Substitutions in a 65-residue minibinder against an HNH endonuclease from Enterobacterales

The target is an HNH endonuclease from Enterobacterales, a member of a family of enzymes that cut DNA; the sequence shown may be one domain of it.

Target sequence: MKANKGRDDLPISRIRELFSYDPNTGELVWKERSAETFKSKAGYVNFMREFCGKSAGAVSNRGYLRLKIQERSYLSHRVIWALFYGEWPSAEIDHINGVKTDNRILNLRNVPMLENERNKSRPENNTSGYIGVWYRKDKDLWQAAIRANGVRYHLGYHETPELAYAARLKKQKELGFHENHGR

Starting minibinder sequence: MSYEEEVNYYKLLITKLVMGYKKVREKARKTGSKRLMKILRNTLEMIREATRELIKALEKVEERQ

Co-folded model of the target and the binder:
């Protein structure tokens, strides 16, 4: 793939160790880390004073928030998607309200959901804007599913895409995010 | 999951449940469907349970401070 969708080469377990995220405000924050994870006491003290508990990321020239992790640059919204859903986005992330720094989870969408109109024979992900939720025309209902550890969990049919997504959120929590979705 | 993360999770869950509840209520009002009324009752119970968990998580966050 040669599209410039952004870097996605970190293990998700690593991302979850480094950051906490509030999906309702969009804020991504550097987590506390133990002194043993630093090569020097000075590095630890500096991190604890300058970063820990504070907002992660800086606004780039193109208006998106970007993170620097181990000398590599990442788009914050892509890291957020990976952290929250347990998988990197397959394509570019779009900000629904057009505000490039508004990284609330409900303001983020994976662009292929809009670009797949020509592939209407693929019912998965084409119709709702929510990950793992799609419309079943034969039932006039919304289907939800979640994939974890190579297993696809079918979460039934729901009257609205929001209720289908709610079912997915509940299953995601049951699966324990870190133990069932990461390494 | 930290207690702060649980607070954020339940806030998001409740938001989606309420949005879904409102849509189903509109459909049920227009159609008089008994099936949809059952879905409304079930969704309201889910909101009630999630709210209880949110309150528990908020209490735990305060205890850590």
């Amino acid at each position: 793939m040669k599209a410039n969708k952004g870097r996605d080469d970190l293990p998700i377990s690593r991302i979850r160790e480094l950051f906490s995220y509030d999906p309702n405000t969009g804020e991504l924050v550097w987590k506390e880390r133990s002194a043993e994870t630093f090569k020097s006491k000075a590095g630890y003290v500096n991190f604890m004073r300058e970063f820990c508990g504070k907002s992660a990321g800086a606004v780039s020239n193109r208006g998106y928030l970007r993170l620097k992790i181990q000398e590599r640059s990442y788009l914050s919204h892509r890291v957020i998607w990976a952290l929250f859903y347990g998988e990197w986005p397959s394509a570019e992330i779009d900000h629904i309200n057009g505000v490039k720094t508004d990284n609330r989870i409900l303001n983020l969408r994976n662009v292929p959901m809009l670009e797949n109109e020509r592939n209407k024979s693929r019912p998965e992900n084409n119709t709702s804007g929510y990950i793992g939720v799609w419309y079943r025309k034969d039932k006039d209902l919304w289907q939800a599913a979640i994939r974890a550890n190579g297993v696809r969990y079918h979460l039934g049919y729901h009257e609205t895409p929001e209720l289908a997504y709610a079912a997915r959120l509940k299953k995601q929590k049951e699966l324990g995010f870190h133990e069932n979705h990461g390494r | 999951m930290s207690y702060e993360e649980e607070v954020n999770y339940y806030k998001l869950l409740i938001t989606k449940l309420v949005m879904g509840y409102k849509k189903v209520r509109e459909k049920a009002r227009k159609t008089g469907s008994k099936r949809l009324m059952k879905i409304l009752r079930n969704t309201l119970e889910m909101i009630r349970e999630a709210t209880r968990e949110l309150i528990k998580a908020l209490e735990k966050v305060e205890e850590r401070q």

The site on the target combines two helical stretches, around Phe84 to Leu106 and Pro161 to Lys173, with strand residues Tyr21 and Asp22 and loop residues Pro23, Asn24, Tyr130, Glu159 and Thr160. It offers an apolar patch (Phe84, Ile105, Leu106, Ala166, Leu169) flanked by charge: Lys170 and Lys173 at one end, Glu159 and Glu162 at the other. In the starting design, the binder's first helix supplies most of the contacts. Leu12, Leu13 and Leu17 face the apolar patch, Glu6 forms a salt bridge with target Lys173, and Lys23 and Lys27 pair with target Glu162 and Glu159. The second helix adds Arg35, Leu36 and Ile39, all near Glu159. Every structure and every ranking here is a computed estimate of interface quality, with no laboratory measurement behind it. The starting design serves as the first current lead, and each step is compared with the lead of the moment.

The first step makes Y10W + V24E, and the pair ranks far worse, so the lead is unchanged. In the lead, Tyr10 lies against target Lys173 and Val24 against target Glu159. With both substitutions the model gives no reliable placement, so no new contacts can be read. Glu24 would put a negative charge beside the negative Glu159, a likely source of repulsion, but the two changes are not separated.

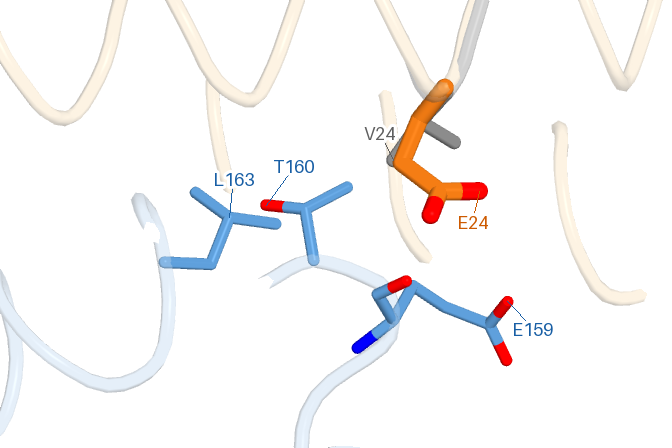
Close-up of V24E laid onto the earlier design's pose, with the old side chain gray, the new one orange, and target residues Glu159, Thr160 and Leu163 blue. Dashes in these pictures mark polar contacts in a single prediction; the text counts only contacts that most of the models share.

The next step, E5W + M37E, is predicted to bind more tightly and becomes the current lead. Glu5 only grazes target Ser20 and Lys31, whereas Trp5 rests against target Lys173. Residue 37, on the second helix, has no steady target contact before or after. Leu12 loses its contact with target Leu106 along the way. The broad aromatic face of tryptophan beside a lysine may account for the gain, though M37E is never tested alone.

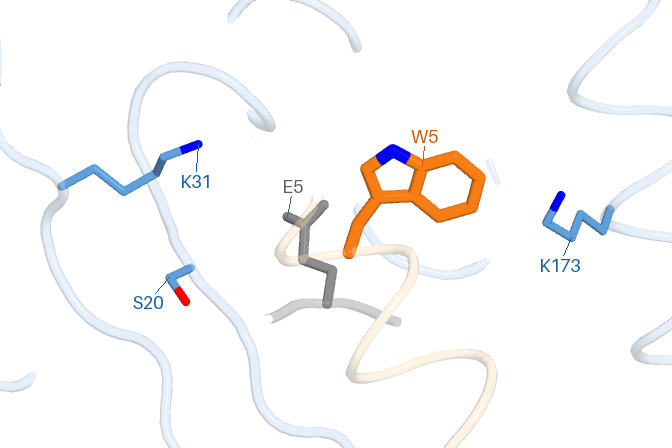
Close-up of E5W, with target residues Ser20, Lys31 and Lys173.

L12F follows, and it is a poorer predicted binder than the current lead, which stands. Leu12 sits in the apolar patch against target Pro23, Phe84 and Leu169. Phe12 keeps all three and adds Ile105, Leu106 and Tyr165, while the hydrogen bond from binder Lys16 to target Tyr130 disappears and binder Ser2 gains one to target Lys31. More contacts accompany a worse ranking, so the contact pattern does not explain this result.

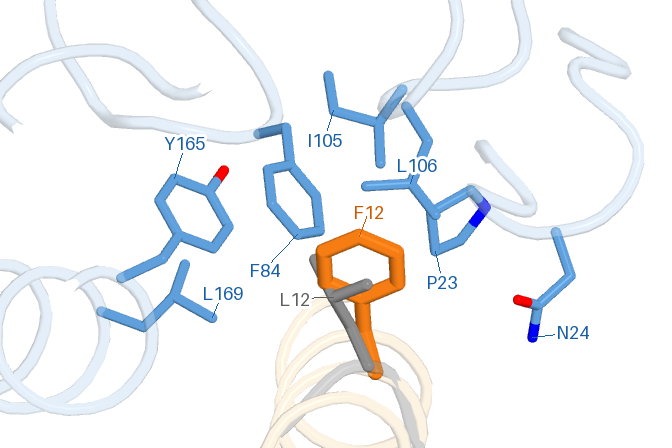
Close-up of L12F, with target residues Pro23, Asn24, Phe84, Ile105, Leu106, Tyr165 and Leu169.

With R64Q, the score hardly moves, and the substitution is not carried forward. Residue 64 lies near the end of the second helix and has no steady contact with the target as either arginine or glutamine. Removing a positive charge there appears to matter little to the predicted interface.

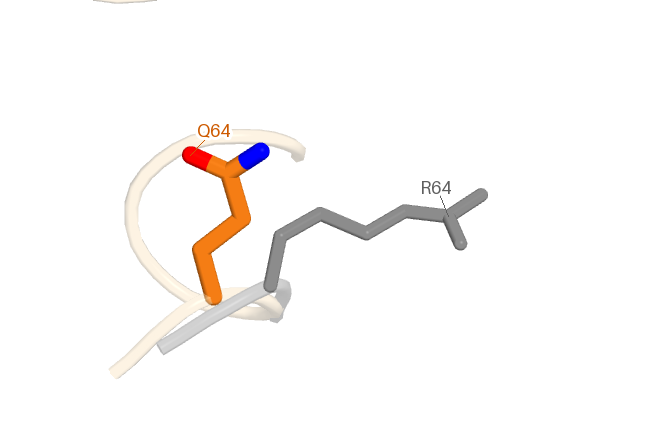
Close-up of R64Q, where no target residue is close enough to be drawn.

K56E likewise ranks about level with the current lead, which is kept. Position 56 is also on the second helix and away from the target. Even a full reversal of charge leaves the prediction essentially unchanged, as might be expected of a side chain with no partner across the interface.

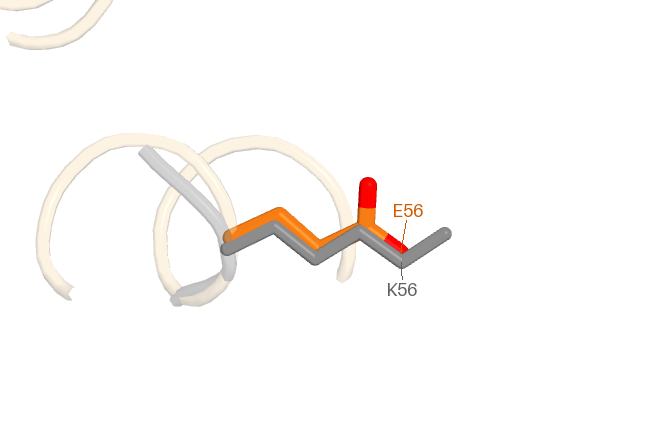
Close-up of K56E, where no target residue is close enough to be drawn.

E4L + Y21R is neither clearly superior nor clearly inferior by the score, and the lead stays in place. Glu4 forms a salt bridge with target Lys31 that Leu4, having no charge, cannot make. At position 21, tyrosine and arginine alike make only slight contact with target Leu163. Leu12 also loses its contact with target Pro23. The level result suggests that the Glu4 salt bridge counts for little in the prediction, although an offsetting effect from Y21R cannot be excluded.

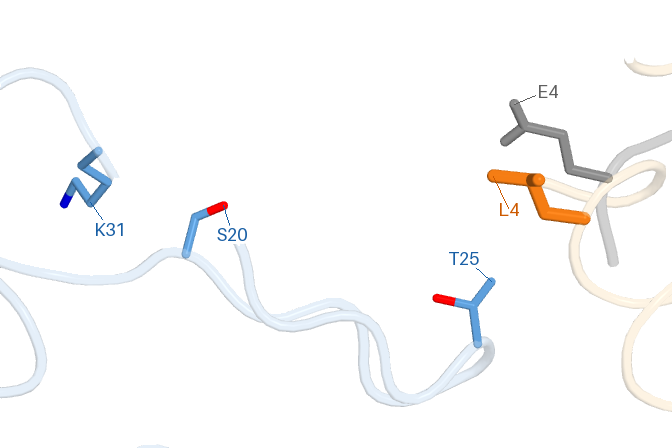
Close-up of E4L, with target residues Ser20, Thr25 and Lys31.

L17W is predicted to bind far more weakly, and the current lead remains. Leu17 sits against target Ala166 in the middle of the first helix's contact face. Trp17 has no steady target contact, and the whole binder shifts. The salt bridge from Glu6 to target Lys173 goes, as do the contacts of Tyr10 with Lys173 and of Leu12 with Phe84. Tryptophan is much larger than leucine, and the likeliest reading is that this spot cannot hold the extra bulk.

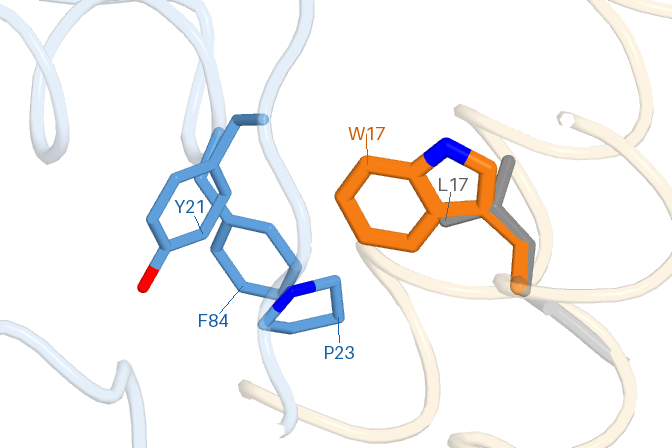
Close-up of L17W, with the old binder laid onto the new pose and target residues Tyr21, Pro23 and Phe84.

The combination Y9E + K27A is far inferior by the score and is dropped. Tyr9 lies against target Leu169 and Lys173, and its side chain hydrogen-bonds to the backbone of Leu169. Lys27 forms a salt bridge with target Glu159 and a side-chain hydrogen bond to that residue's backbone. Once both change, the modelled placement is no longer dependable. Glutamate lacks the aromatic ring of tyrosine and alanine lacks the charge of lysine; either loss could be responsible, or both.

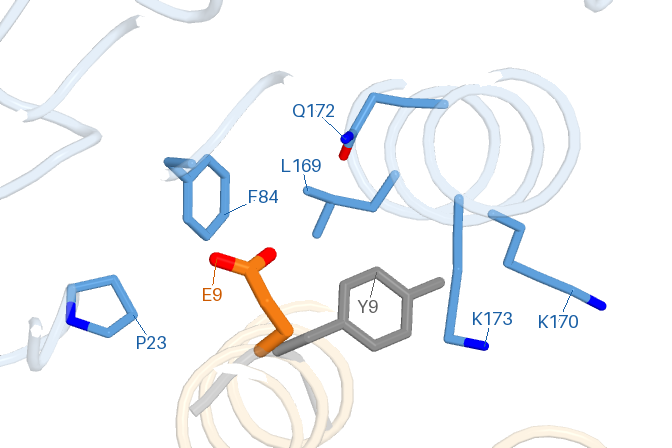
Close-up of Y9E laid onto the earlier design's pose, with target residues Pro23, Phe84, Leu169, Lys170, Gln172 and Lys173.

L17N returns to position 17 and ranks far worse than the current lead, which is retained. Here the side chain becomes polar and slightly smaller in character rather than larger, and the model again finds no trustworthy placement. Asparagine is a poor substitute for leucine against the methyl group of target Ala166, which probably contributes.

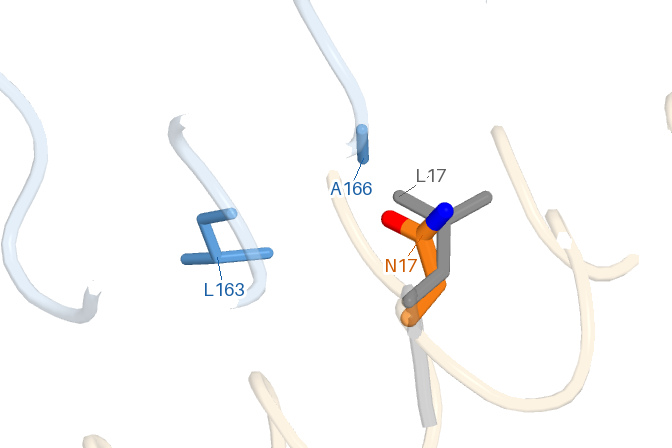
Close-up of L17N laid onto the earlier design's pose, with target residues Leu163 and Ala166.

G20V is expected to hurt binding badly, and it is not kept. Gly20 comes close to target Thr160, Glu162 and Leu163 without making firm contact. With valine the predicted placement breaks down. Glycine has no side chain, so even a modest one may be too much in so close a space.

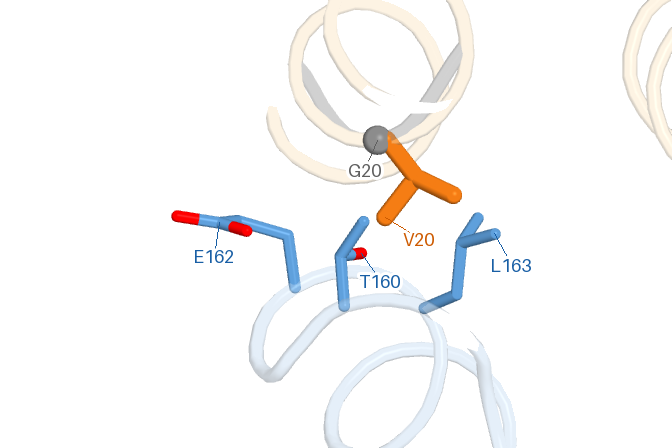
Close-up of G20V laid onto the earlier design's pose, with target residues Thr160, Glu162 and Leu163.

Y21P also ranks far worse, leaving the lead as it was. Tyr21 has only slight contact with target Leu163, so little is lost there directly, yet no reliable placement survives. Proline disrupts helices, and residue 21 is within the helix that carries most of the interface; damage to that helix is the probable cause.

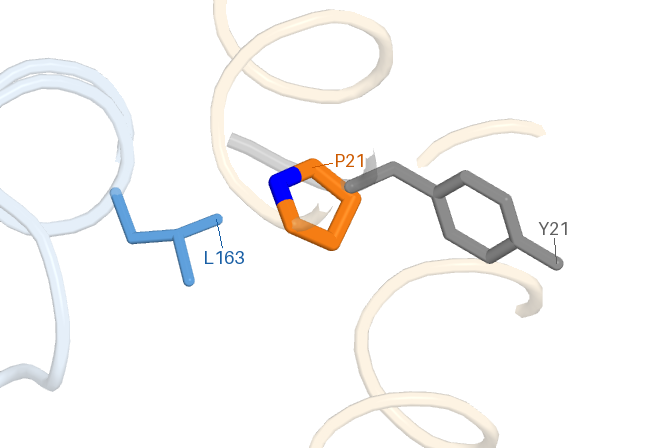
Close-up of Y21P, with target residue Leu163.

K23N is predicted to bind more weakly than the current lead and is set aside. Lys23 lies along target Thr160 and Glu162 and forms a salt bridge with Glu162. Asn23 is shorter and uncharged, and only light contact with the same two residues remains. Loss of the charge pairing is a reasonable explanation.

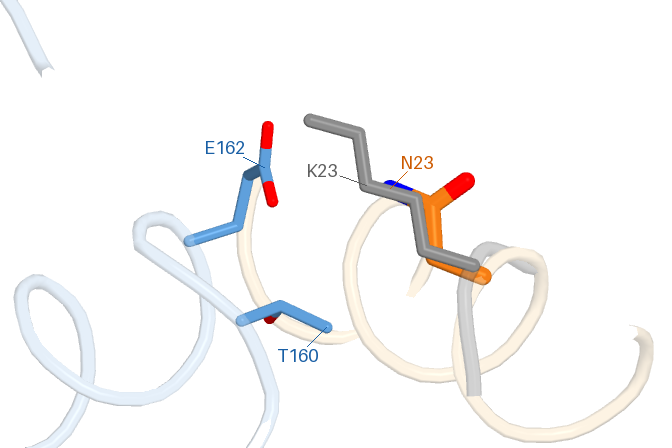
Close-up of K23N, with target residues Thr160 and Glu162.

I39T makes no real difference to the ranking, so the lead is unchanged. On the second helix, Ile39 leans on target Glu159, while Thr39 has only faint contact with Glu159 and Leu163. The salt bridge between binder Lys27 and Glu159 is lost as well. That the score holds suggests that neither contact is decisive by itself.

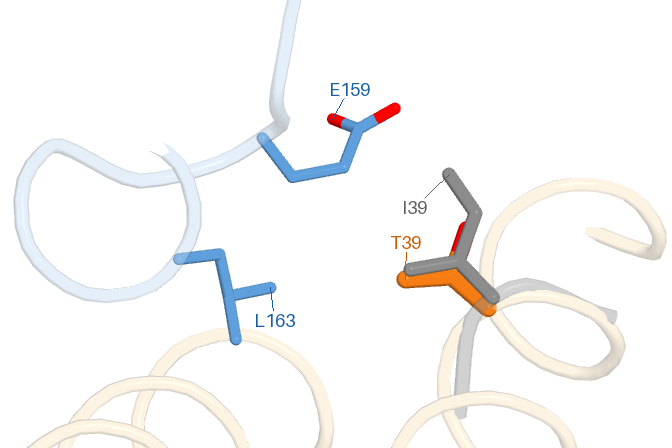
Close-up of I39T, with target residues Glu159 and Leu163.

L13R is a poorer predicted binder, and the current lead stands. Leu13 contacts target Ala166, Leu169 and Lys170. Arg13 keeps Lys170 and gains a side-chain hydrogen bond to the backbone of Ala166, but gives up the contact with Leu169; Leu12 meanwhile picks up Tyr165. Placing a positive charge beside the positive Lys170 is a likely drawback.

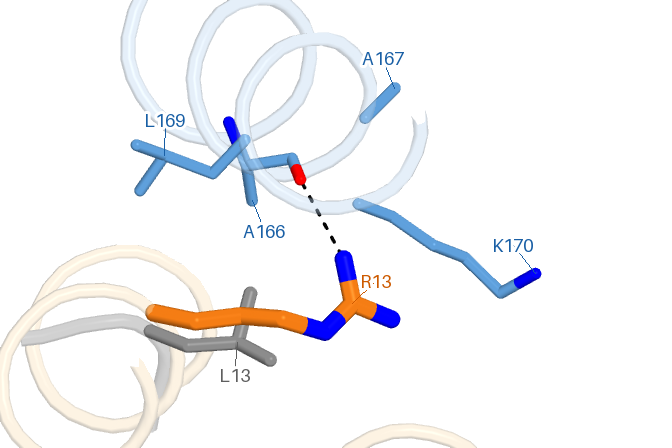
Close-up of L13R, with target residues Ala166, Ala167, Leu169 and Lys170.

L36F ranks about the same as the lead and is not adopted. Leu36, on the second helix, rests against target Glu159, and Phe36 does so too. One apolar side chain replaces another with the same single neighbour, which fits the flat result.

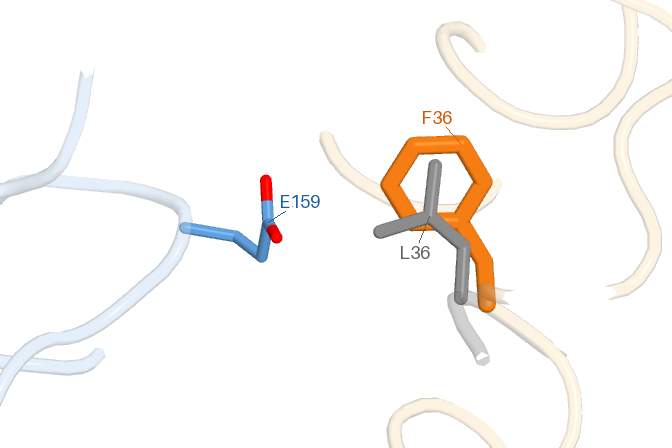
Close-up of L36F, with target residue Glu159.

K16V is expected to help, and it becomes the current lead. Lys16 touches target Leu106, Tyr130, Glu162 and Tyr165, with a hydrogen bond to Tyr130. Val16 gives up Tyr130 altogether, keeps the other three and adds Ala166. Leu12 regains Leu106, and its backbone forms a hydrogen bond to target Asn24. An apolar side chain probably suits the neighbouring Leu106 and Ala166 better than a charged one.

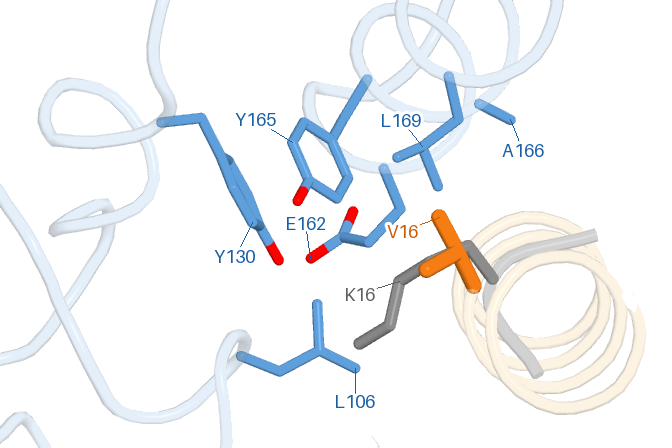
Close-up of K16V, with target residues Leu106, Tyr130, Glu162, Tyr165, Ala166 and Leu169.

G20R, made on this new lead, is far inferior by the score and is rejected. Arginine at position 20 leaves the model without a dependable placement, as valine does. The two side chains differ in charge and length but both add bulk where glycine has none, which again points to a lack of room.

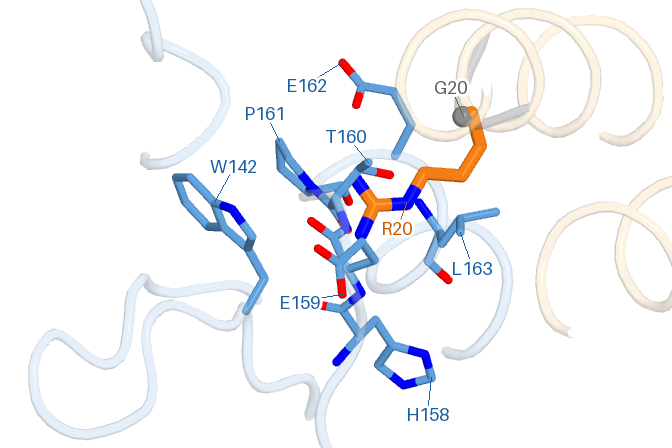
Close-up of G20R laid onto the earlier design's pose, with target residues Trp142, His158, Glu159, Thr160, Pro161, Glu162 and Leu163.

The best design overall is therefore the lead set by K16V, which differs from the start by E5W, M37E and K16V and ranks far better than it.

Final minibinder sequence: MSYEWEVNYYKLLITVLVMGYKKVREKARKTGSKRLEKILRNTLEMIREATRELIKALEKVEERQ

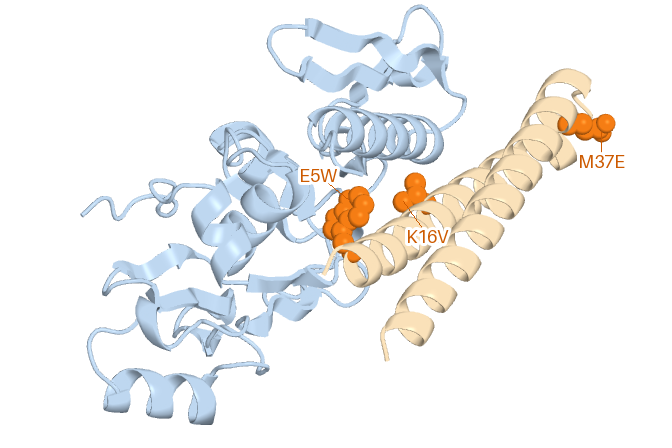
The whole final complex, with the target pale blue, the binder pale orange, and the side chains that differ from the start shown as orange spheres.

Taken together, the predictions favor a binder whose first helix carries the interface. Its centre should be apolar and closely sized: leucine at 12, 13 and 17, where each replacement tried ranks worse, and valine rather than lysine at 16, facing target Leu106, Tyr165 and Ala166. Position 20 should stay glycine, since both side chains tried there fail. Toward target Glu159 and Glu162, positive charge is favored, most clearly Lys23. Toward target Lys173, the final design presents Trp5, Glu6, Tyr9 and Tyr10; Trp5 arrives together with M37E, so its benefit is probable rather than isolated. Tyr9 and Lys27 are best kept, as are Tyr10 and Val24, though each pair is tested only jointly. What to avoid is proline within the first helix, as at position 21, added bulk or polarity at 17, and positive charge at 13. The second helix is more forgiving: positions 36 and 39 accept the changes tried, and 56 and 64, which lie away from the target, leave room for adjusting other properties.